Student: The target is phosphoribosylglycinamide formyltransferase from an Acidobacteriota bacterium.

Target sequence: MSKLQKSEEREERVLAKLREICLALPGAREVRTWGHPTFQAGKKSFAVLEQYNGHLCICFKATLALQQLLIEDPRFFKSPYIGHQGWVSLIADRRPNWKEVQRLVRESHSLVSLFKPRSRMA

Starting minibinder sequence: ELSEEQKHFLARLRIALQNNDDDEDSDETPEDVARKVLQDAIENTDNPELIRFAFRYYKKRFLQ

Folding the sequences together gives this model.
């Protein structure tokens, strides 16, 4: 089995697990954003699977406070271009801790799904 | 023809814009969001061609 074939199989396994986690969440659906598997609650994205700088990465939204804590661990880094919005990338080249991923993705989904009634501020 | 990094930038910009558009608590315009995405690229990438592309895209979309 070629190295390219093994890389594609890893990505497929990670995507399958990520689908299992994401699509179990209320209102979640999968789309493609410029070819990248993207998971949305309504119109808001809460998780993305992508290749970046030669790494397979699981990307999710966090609060800015949680982002600052997570990136002290070298497995995590601020997501390029959108890190200012709390996005974090987790390197998934080796098998990730799926319990950890589930907790982080669930929190990301919660963050983008919060309802805040506008009329209270009239 | 777009490079892989240019496509990645556009994918991330689309995510930021879509999330902001659907955020009832946001007081940022689409231009504000895009400016911050461009600023992040300028500050955190060492790719002059990407920065020129991102700035040109921003100008074409928001400053015409």
């Amino acid at each position: 089995m070629s190295k390219l074939q093994k890389s594609e199989e890893r990505e497929e396994r990670v995507l399958a697990k990520l689908r299992e986690i994401c699509l179990a969440l209320p209102g979640a659906r999968e789309v493609r954003t410029w070819g990248h598997p993207t998971f949305q609650a309504g119109k808001k994205s809460f998780a993305v699977l992508e290749q970046y700088n030669g790494h397979l990465c699981i990307c999710f939204k966090a609060t800015l406070a949680l982002q600052q804590l997570l990136i002290e661990d070298p497995r995590f880094f601020k997501s390029p271009y959108i890190g200012h919005q709390g996005w974090v990338s987790l390197i998934a080249d080796r098998r990730p801790n799926w319990k950890e991923v589930q907790r982080l993705v669930r929190e990301s989904h919660s963050l983008v799904s919060l309802f805040k009634p506008r009329s209270r501020m009239a | 023809e777009l490079s892989e990094e240019q496509k990645h930038f556009l994918a991330r910009l689309r995510i930021a814009l879509q999330n902001n558009d659907d955020d009832e608590d946001s007081d940022e315009t689409p231009e504000d969001v895009a400016r911050k995405v461009l600023q992040d690229a300028i500050e955190n990438t060492d790719n002059p061609e990407l920065i020129r592309f991102a700035f040109r895209y921003y100008k074409k979309r928001f400053l015409q």

Tutor: The structures and binding effects we discuss are all computed predictions, not laboratory measurements.

Student: Does F9M/N19H/E24I in the binder improve predicted complementarity with the target?

Tutor: No, predicted binding worsens sharply. In the starting design, F9 rests against target Y81, N19 touches target K44 and hydrogen bonds to the S45 backbone, and E24 meets target K116. The variant cannot be placed reliably, so no single substitution can be blamed.

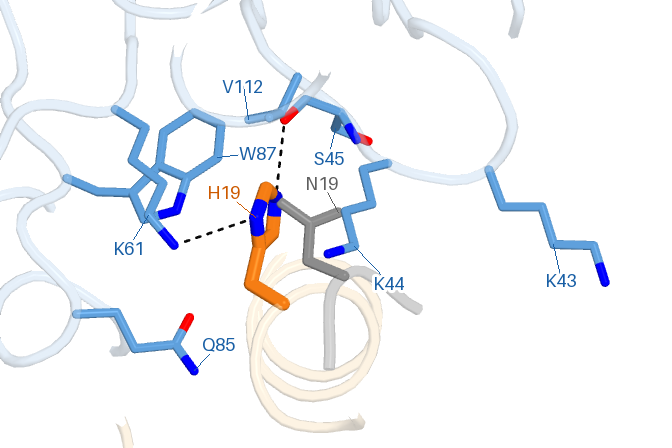
N19H near target K44, S45 and W87, with the old side chain gray, the new one orange and target residues blue. Throughout, dashed lines are the polar contacts of just the one model drawn; a bond that most other predictions lack is treated as absent in the text.

Student: What is the expected affinity change for L50F?

Tutor: A predicted decrease. Leucine in the binder's third helix sits against target Y81, whereas phenylalanine only grazes it. The rigid ring probably fits this space less well.

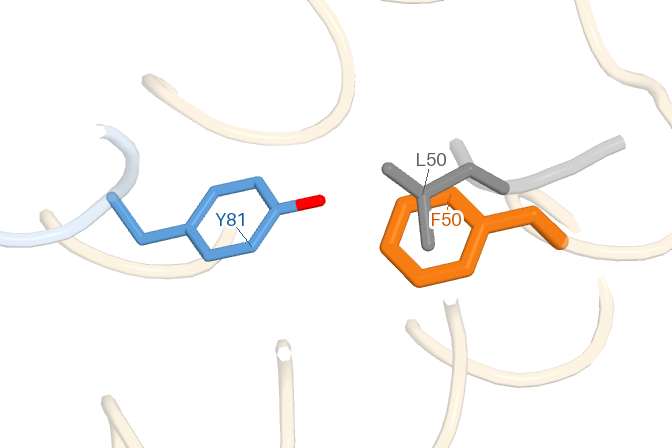
L50F beside target Y81.

Student: Relative to the running best, would R12Y/I15T/L50A be expected to raise or lower binding?

Tutor: Lower it, most likely. R12 normally forms a salt bridge with target E50, I15 lies against target S45 and W87, and L50 meets target Y81. Losing that charge pair or nonpolar bulk could matter, but the variant's placement is too uncertain to tell.

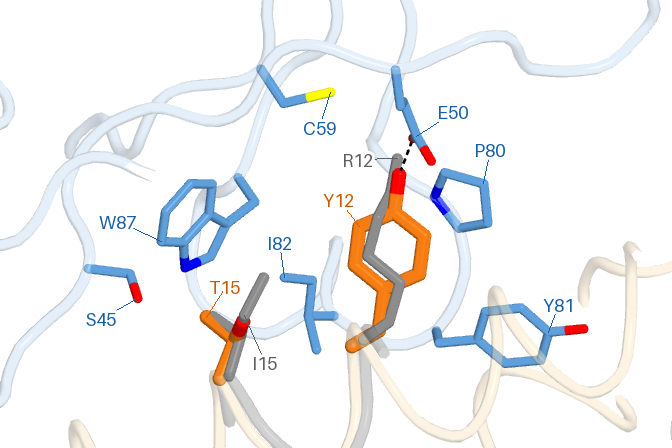
R12Y/I15T with target S45, E50, Y81 and W87.

Student: Does D40E improve the modelled fit?

Tutor: No, predicted binding worsens. D40, in the second helix, hydrogen bonds to the backbone of target Y81. The longer glutamate bonds to target H84 instead, while binder D22 loses target K43 and binder L50 loses Y81. The extra reach may shift the binder unfavorably.

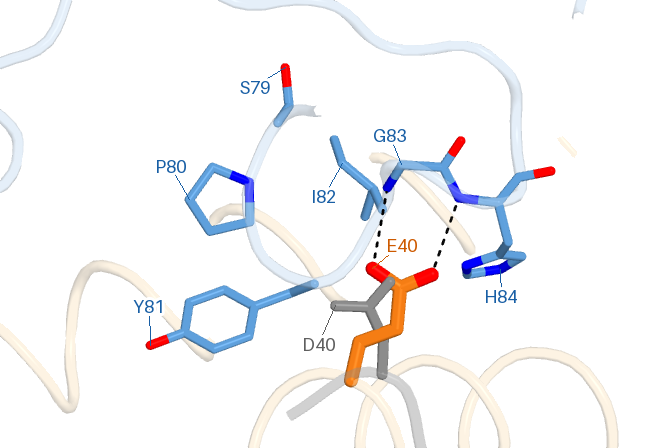
D40E with target Y81 and H84.

Student: What affinity change is expected for D22Y/K36A/A41L?

Tutor: A predicted increase, making this the running best. The partners stay the same: target K43 and K44 for position 22, H84 for 36, and Y81 for 41. Binder Q18 also gains a hydrogen bond to the target K43 backbone. Tyrosine may cover the lysines' carbon chains, and leucine may fill space beside Y81, but this trial cannot divide the credit.

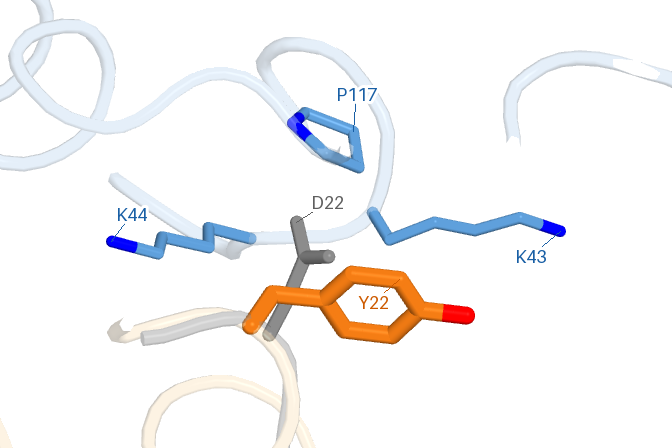
D22Y beside target K43 and K44.

Student: Would L10Y/D25Y/L41Y be expected to raise or lower binding?

Tutor: Lower it, most likely by a lot. Y10 keeps leucine's contact with target W34, but the loop substitution D25Y gives up target F115 without finding a stable partner. Y41 still meets target Y81, yet binder F9 and V37 both lose it. Crowding around that ring is one possible cause.

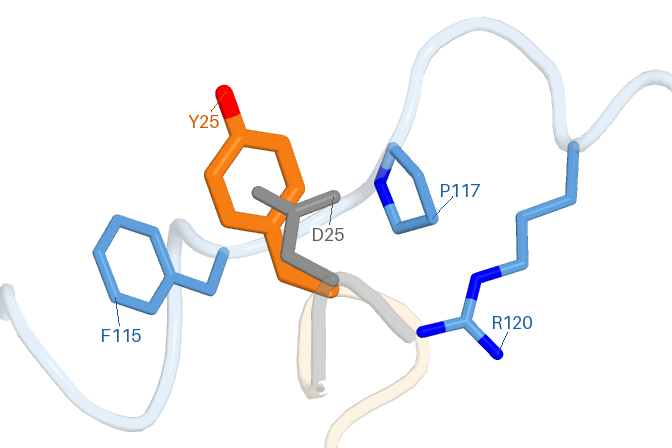
D25Y near target F115, P117 and R120.

Student: Does V33T improve predicted complementarity?

Tutor: No, modelled binding worsens. Both residues only brush target Q85, so the contacts do not explain it. A nonpolar valine may better support the binder's second helix.

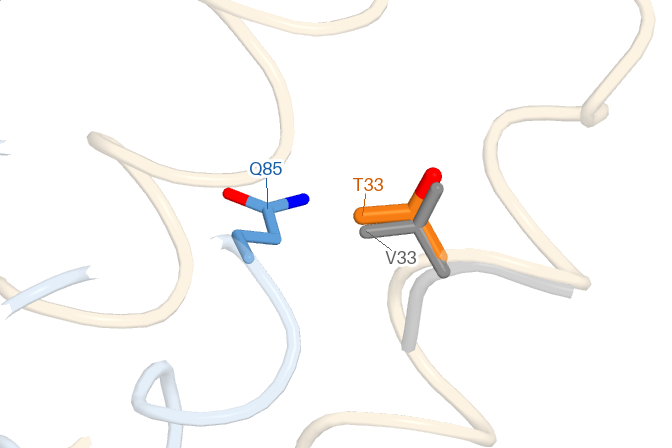
V33T near target Q85.

Student: What is the expected affinity change for R14E?

Tutor: A predicted increase, and it joins the running best. Glutamate keeps this first-helix position against target T33 and adds a hydrogen bond to target W34. That bond may help, as may removing positive charge near a target rich in lysine and arginine.

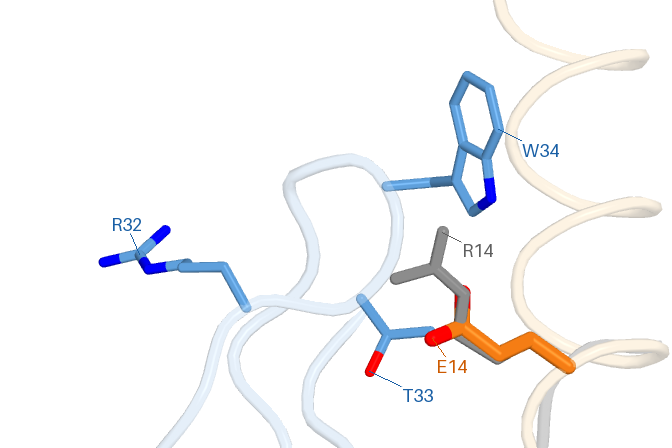
R14E with target R32, T33 and W34.

Student: Would H8A be expected to raise or lower binding?

Tutor: Neither; it would likely leave binding about the same, so H8 stays. Histidine touches target H36, E50, Y52, P80 and Y81, hydrogen bonding to E50, while alanine merely skims H36 and Y81. Binder R12 gains contact with target P80, but binder K7 and E14 lose their contacts at target T33 and W34. Evidently a residue with many neighbors need not contribute much overall.

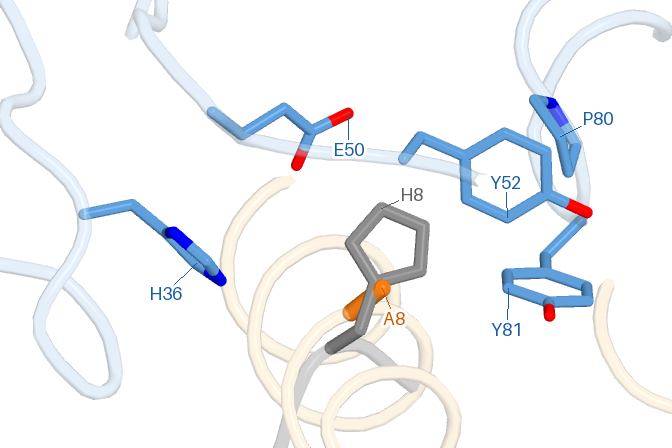
H8A with target H36, E50, Y52, P80 and Y81.

Student: Does V33Y improve the modelled fit?

Tutor: No, predicted binding worsens greatly. Tyrosine makes fuller contact with target Q85 than valine does. However, binder H8 fits less closely against target E50, and binder R12 and Q18 lose their hydrogen bonds to the backbone of target P80 and K43. The bulky ring may push the first helix out of position.

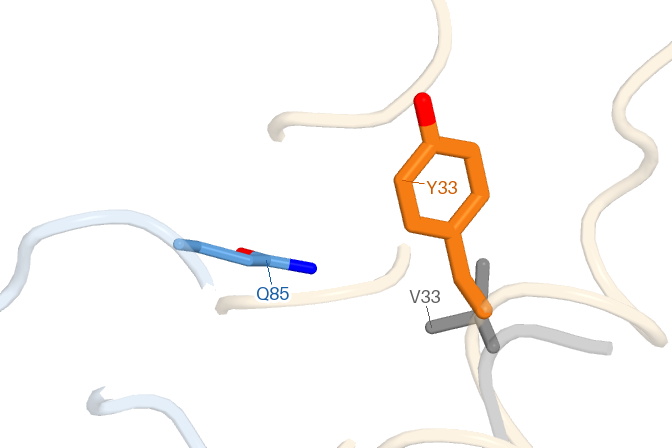
V33Y near target Q85.

Student: What affinity change is expected for I15V?

Tutor: A predicted decrease. Valine still touches target S45 and W87, but it is one carbon smaller than isoleucine and probably fills the space between them less snugly.

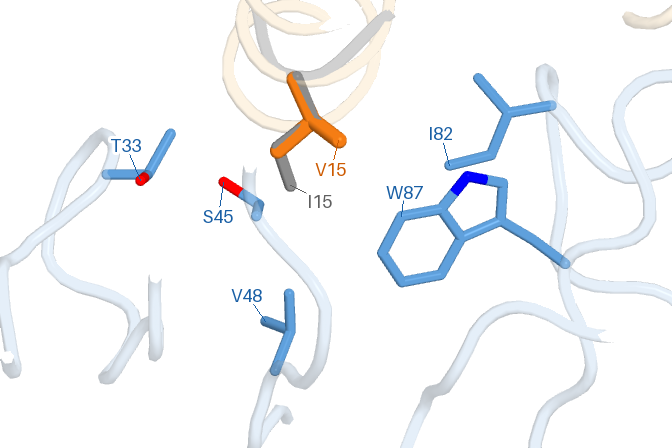
I15V with target S45, V48 and W87.

Student: Would F9A/Q18R/Y22S be expected to raise or lower binding?

Tutor: Lower it substantially, most likely. The substitutions remove the rings lying against target Y81 and the K43 and K44 pair. They also replace Q18, which bonds to the K43 backbone, with a positive residue near those lysines. Any of these could hurt, and there is no dependable bound structure to separate them.

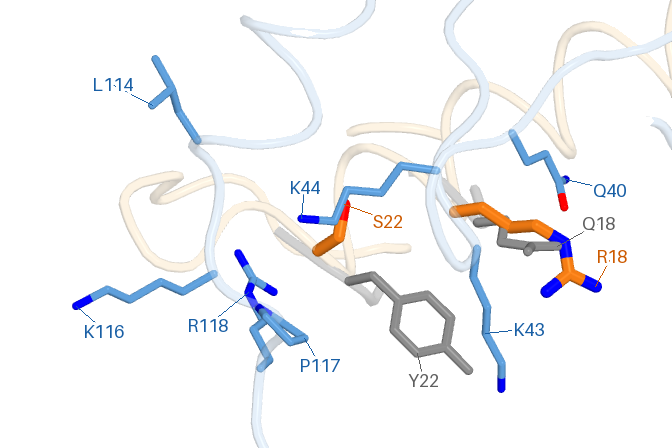
Q18R/Y22S near target Q40, K43 and K44.

Student: Does L41Q improve predicted complementarity?

Tutor: No, modelled binding falls steeply. Glutamine still touches target Y81, but it puts a polar amide where leucine offers a nonpolar surface. This single substitution suggests that the site needs a hydrophobic side chain, and that contact alone is not enough.

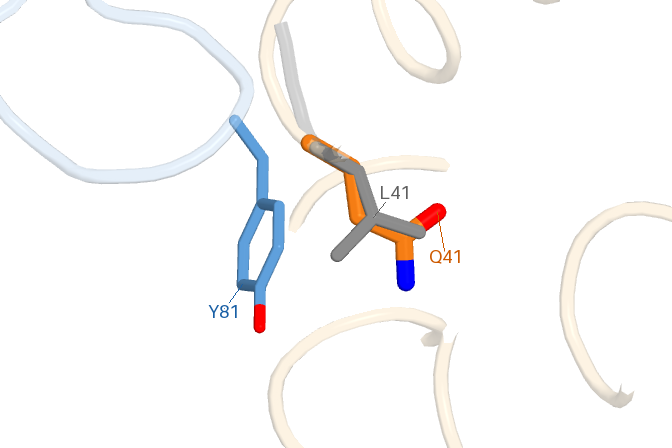
L41Q beside target Y81.

Student: What is the expected affinity change for H8F/F9D/T45Y?

Tutor: A large predicted decrease. F8 cannot make histidine's hydrogen bond to target E50, D9 puts a charge where a ring meets target Y81, and Y45 adds bulk to a loop that only grazes Y81. The variant has no trustworthy placement, so the cause stays unresolved.

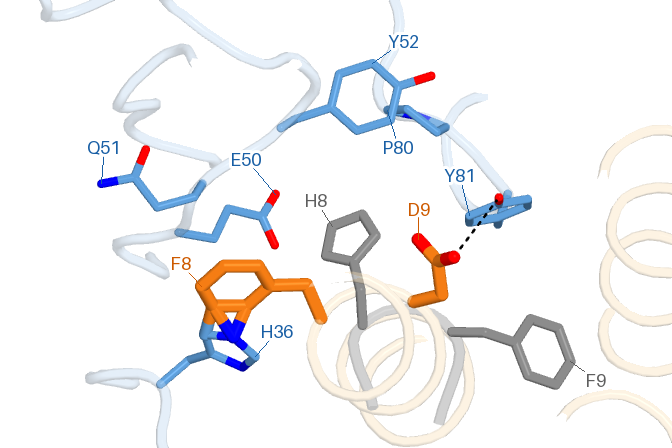
H8F/F9D with target H36, E50, Y52 and Y81.

Student: Would R12M be expected to raise or lower binding?

Tutor: Raise it, most likely, and it is carried forward. Methionine gives up arginine's salt bridge to target E50 and hydrogen bond to the P80 backbone, but stays against target Y81 and I82. Binder A11 now reaches target H36 and binder I15 reaches target V48, although binder E14 loses its bond to target W34. A flexible nonpolar chain may let the helix settle closer, outweighing the lost polar bonds.

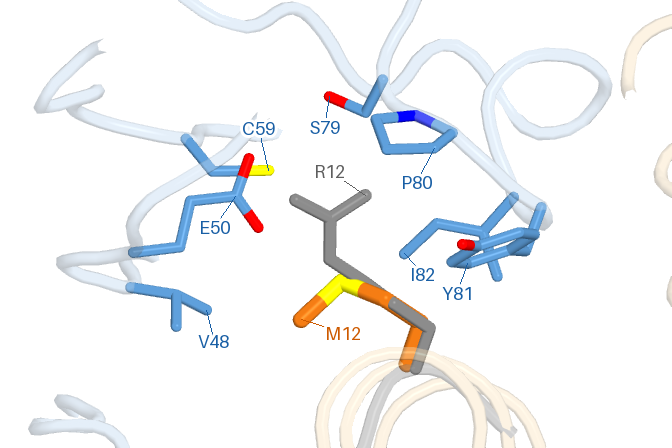
R12M with target V48, E50, P80, Y81 and I82.

Student: Does N19Y improve the modelled fit?

Tutor: No, predicted binding worsens. Tyrosine keeps asparagine's links to target K44 and S45 and adds K61, W87 and V112. Binder A16 and Q18 also form new hydrogen bonds, to target Q85 and S45. But binder I15 loses target V48, and binder Q18 and Y22 lose target K43. The larger residue seems to reseat the helix at a net cost.

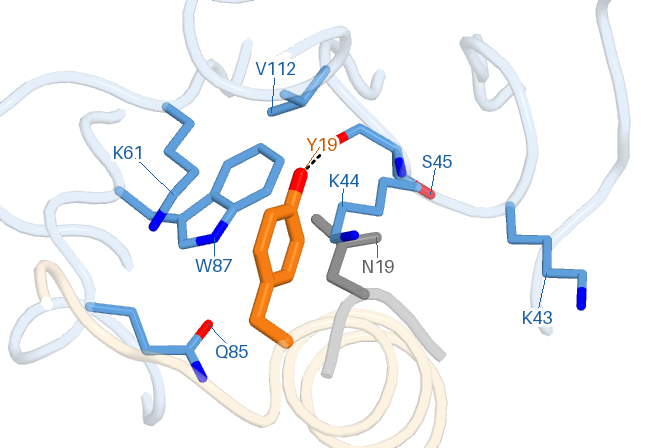
N19Y with target K44, S45, K61, W87 and V112.

Student: What affinity change is expected for L10F/A11E/N19L?

Tutor: A large predicted decrease. F10 stays against target W34. E11 gains a hydrogen bond to target H36 but brings negative charge close to target E50. L19 touches more of the target, yet cannot make asparagine's bond to the S45 backbone. Binder F9 also loses target Y81, and binder I15 trades target V48 for I82. Repulsion and the missing bond are plausible causes, though neither is isolated.

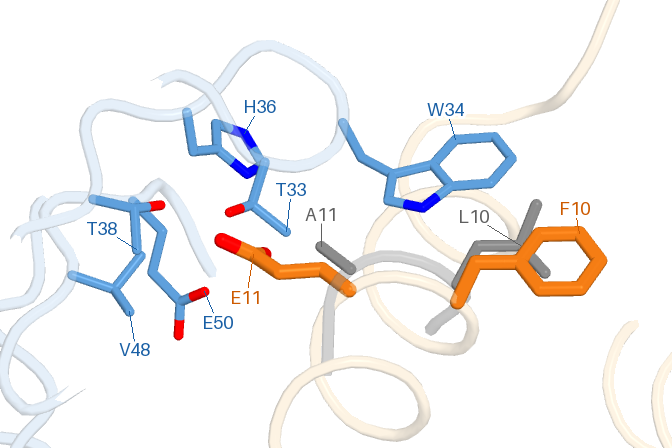
L10F/A11E with target T33, W34, H36 and E50.

Student: Which design comes out best overall?

Tutor: The one carrying R12M/R14E/D22Y/K36A/A41L. Its predicted binding is far better than that of the starting design, and its interface is modelled with confidence.

Final sequence: ELSEEQKHFLAMLEIALQNNDYDEDSDETPEDVARAVLQDLIENTDNPELIRFAFRYYKKRFLQ

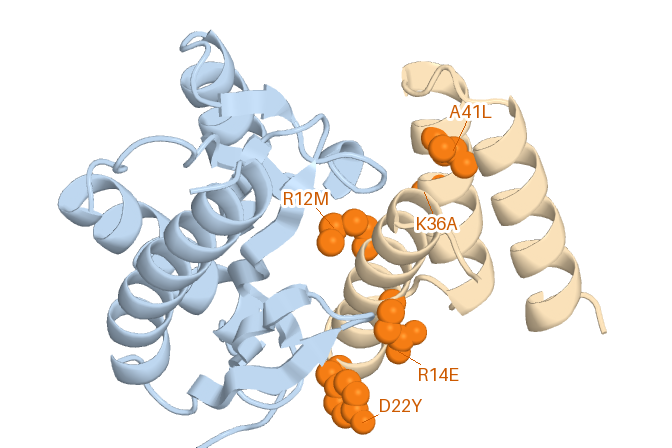
The whole final complex, with the target pale blue, the binder pale orange and side chains that differ from the start as orange spheres.

Student: What does this target want from a binder?

Tutor: The predictions favor a nonpolar cradle around target Y81, made from binder F9, M12, V37, L41 and L50. Single substitutions support methionine over arginine at 12, leucine over glutamine at 41, and leucine over phenylalanine at 50. Beside them, the short D40 is preferred to glutamate for bonding to the Y81 backbone.

Along the binder's first helix, the predictions favor isoleucine at 15 against target S45, V48 and W87, compact asparagine at 19 for the S45 backbone, and glutamate over arginine at 14 near target T33. L10 and A11 cover the target's W34 region, while Q18 and Y22 meet its K43 and K44 loop, though their individual contributions are untested. H8 appears replaceable by alanine.

The predictions argue against a polar residue at binder position 41, a smaller one at 15, tyrosine at 19, and either threonine or tyrosine in place of V33. More tentatively, they discourage an acid at 11 near target E50. Overall they favor side chains that fit without displacing their neighbors over those that simply reach more of the target.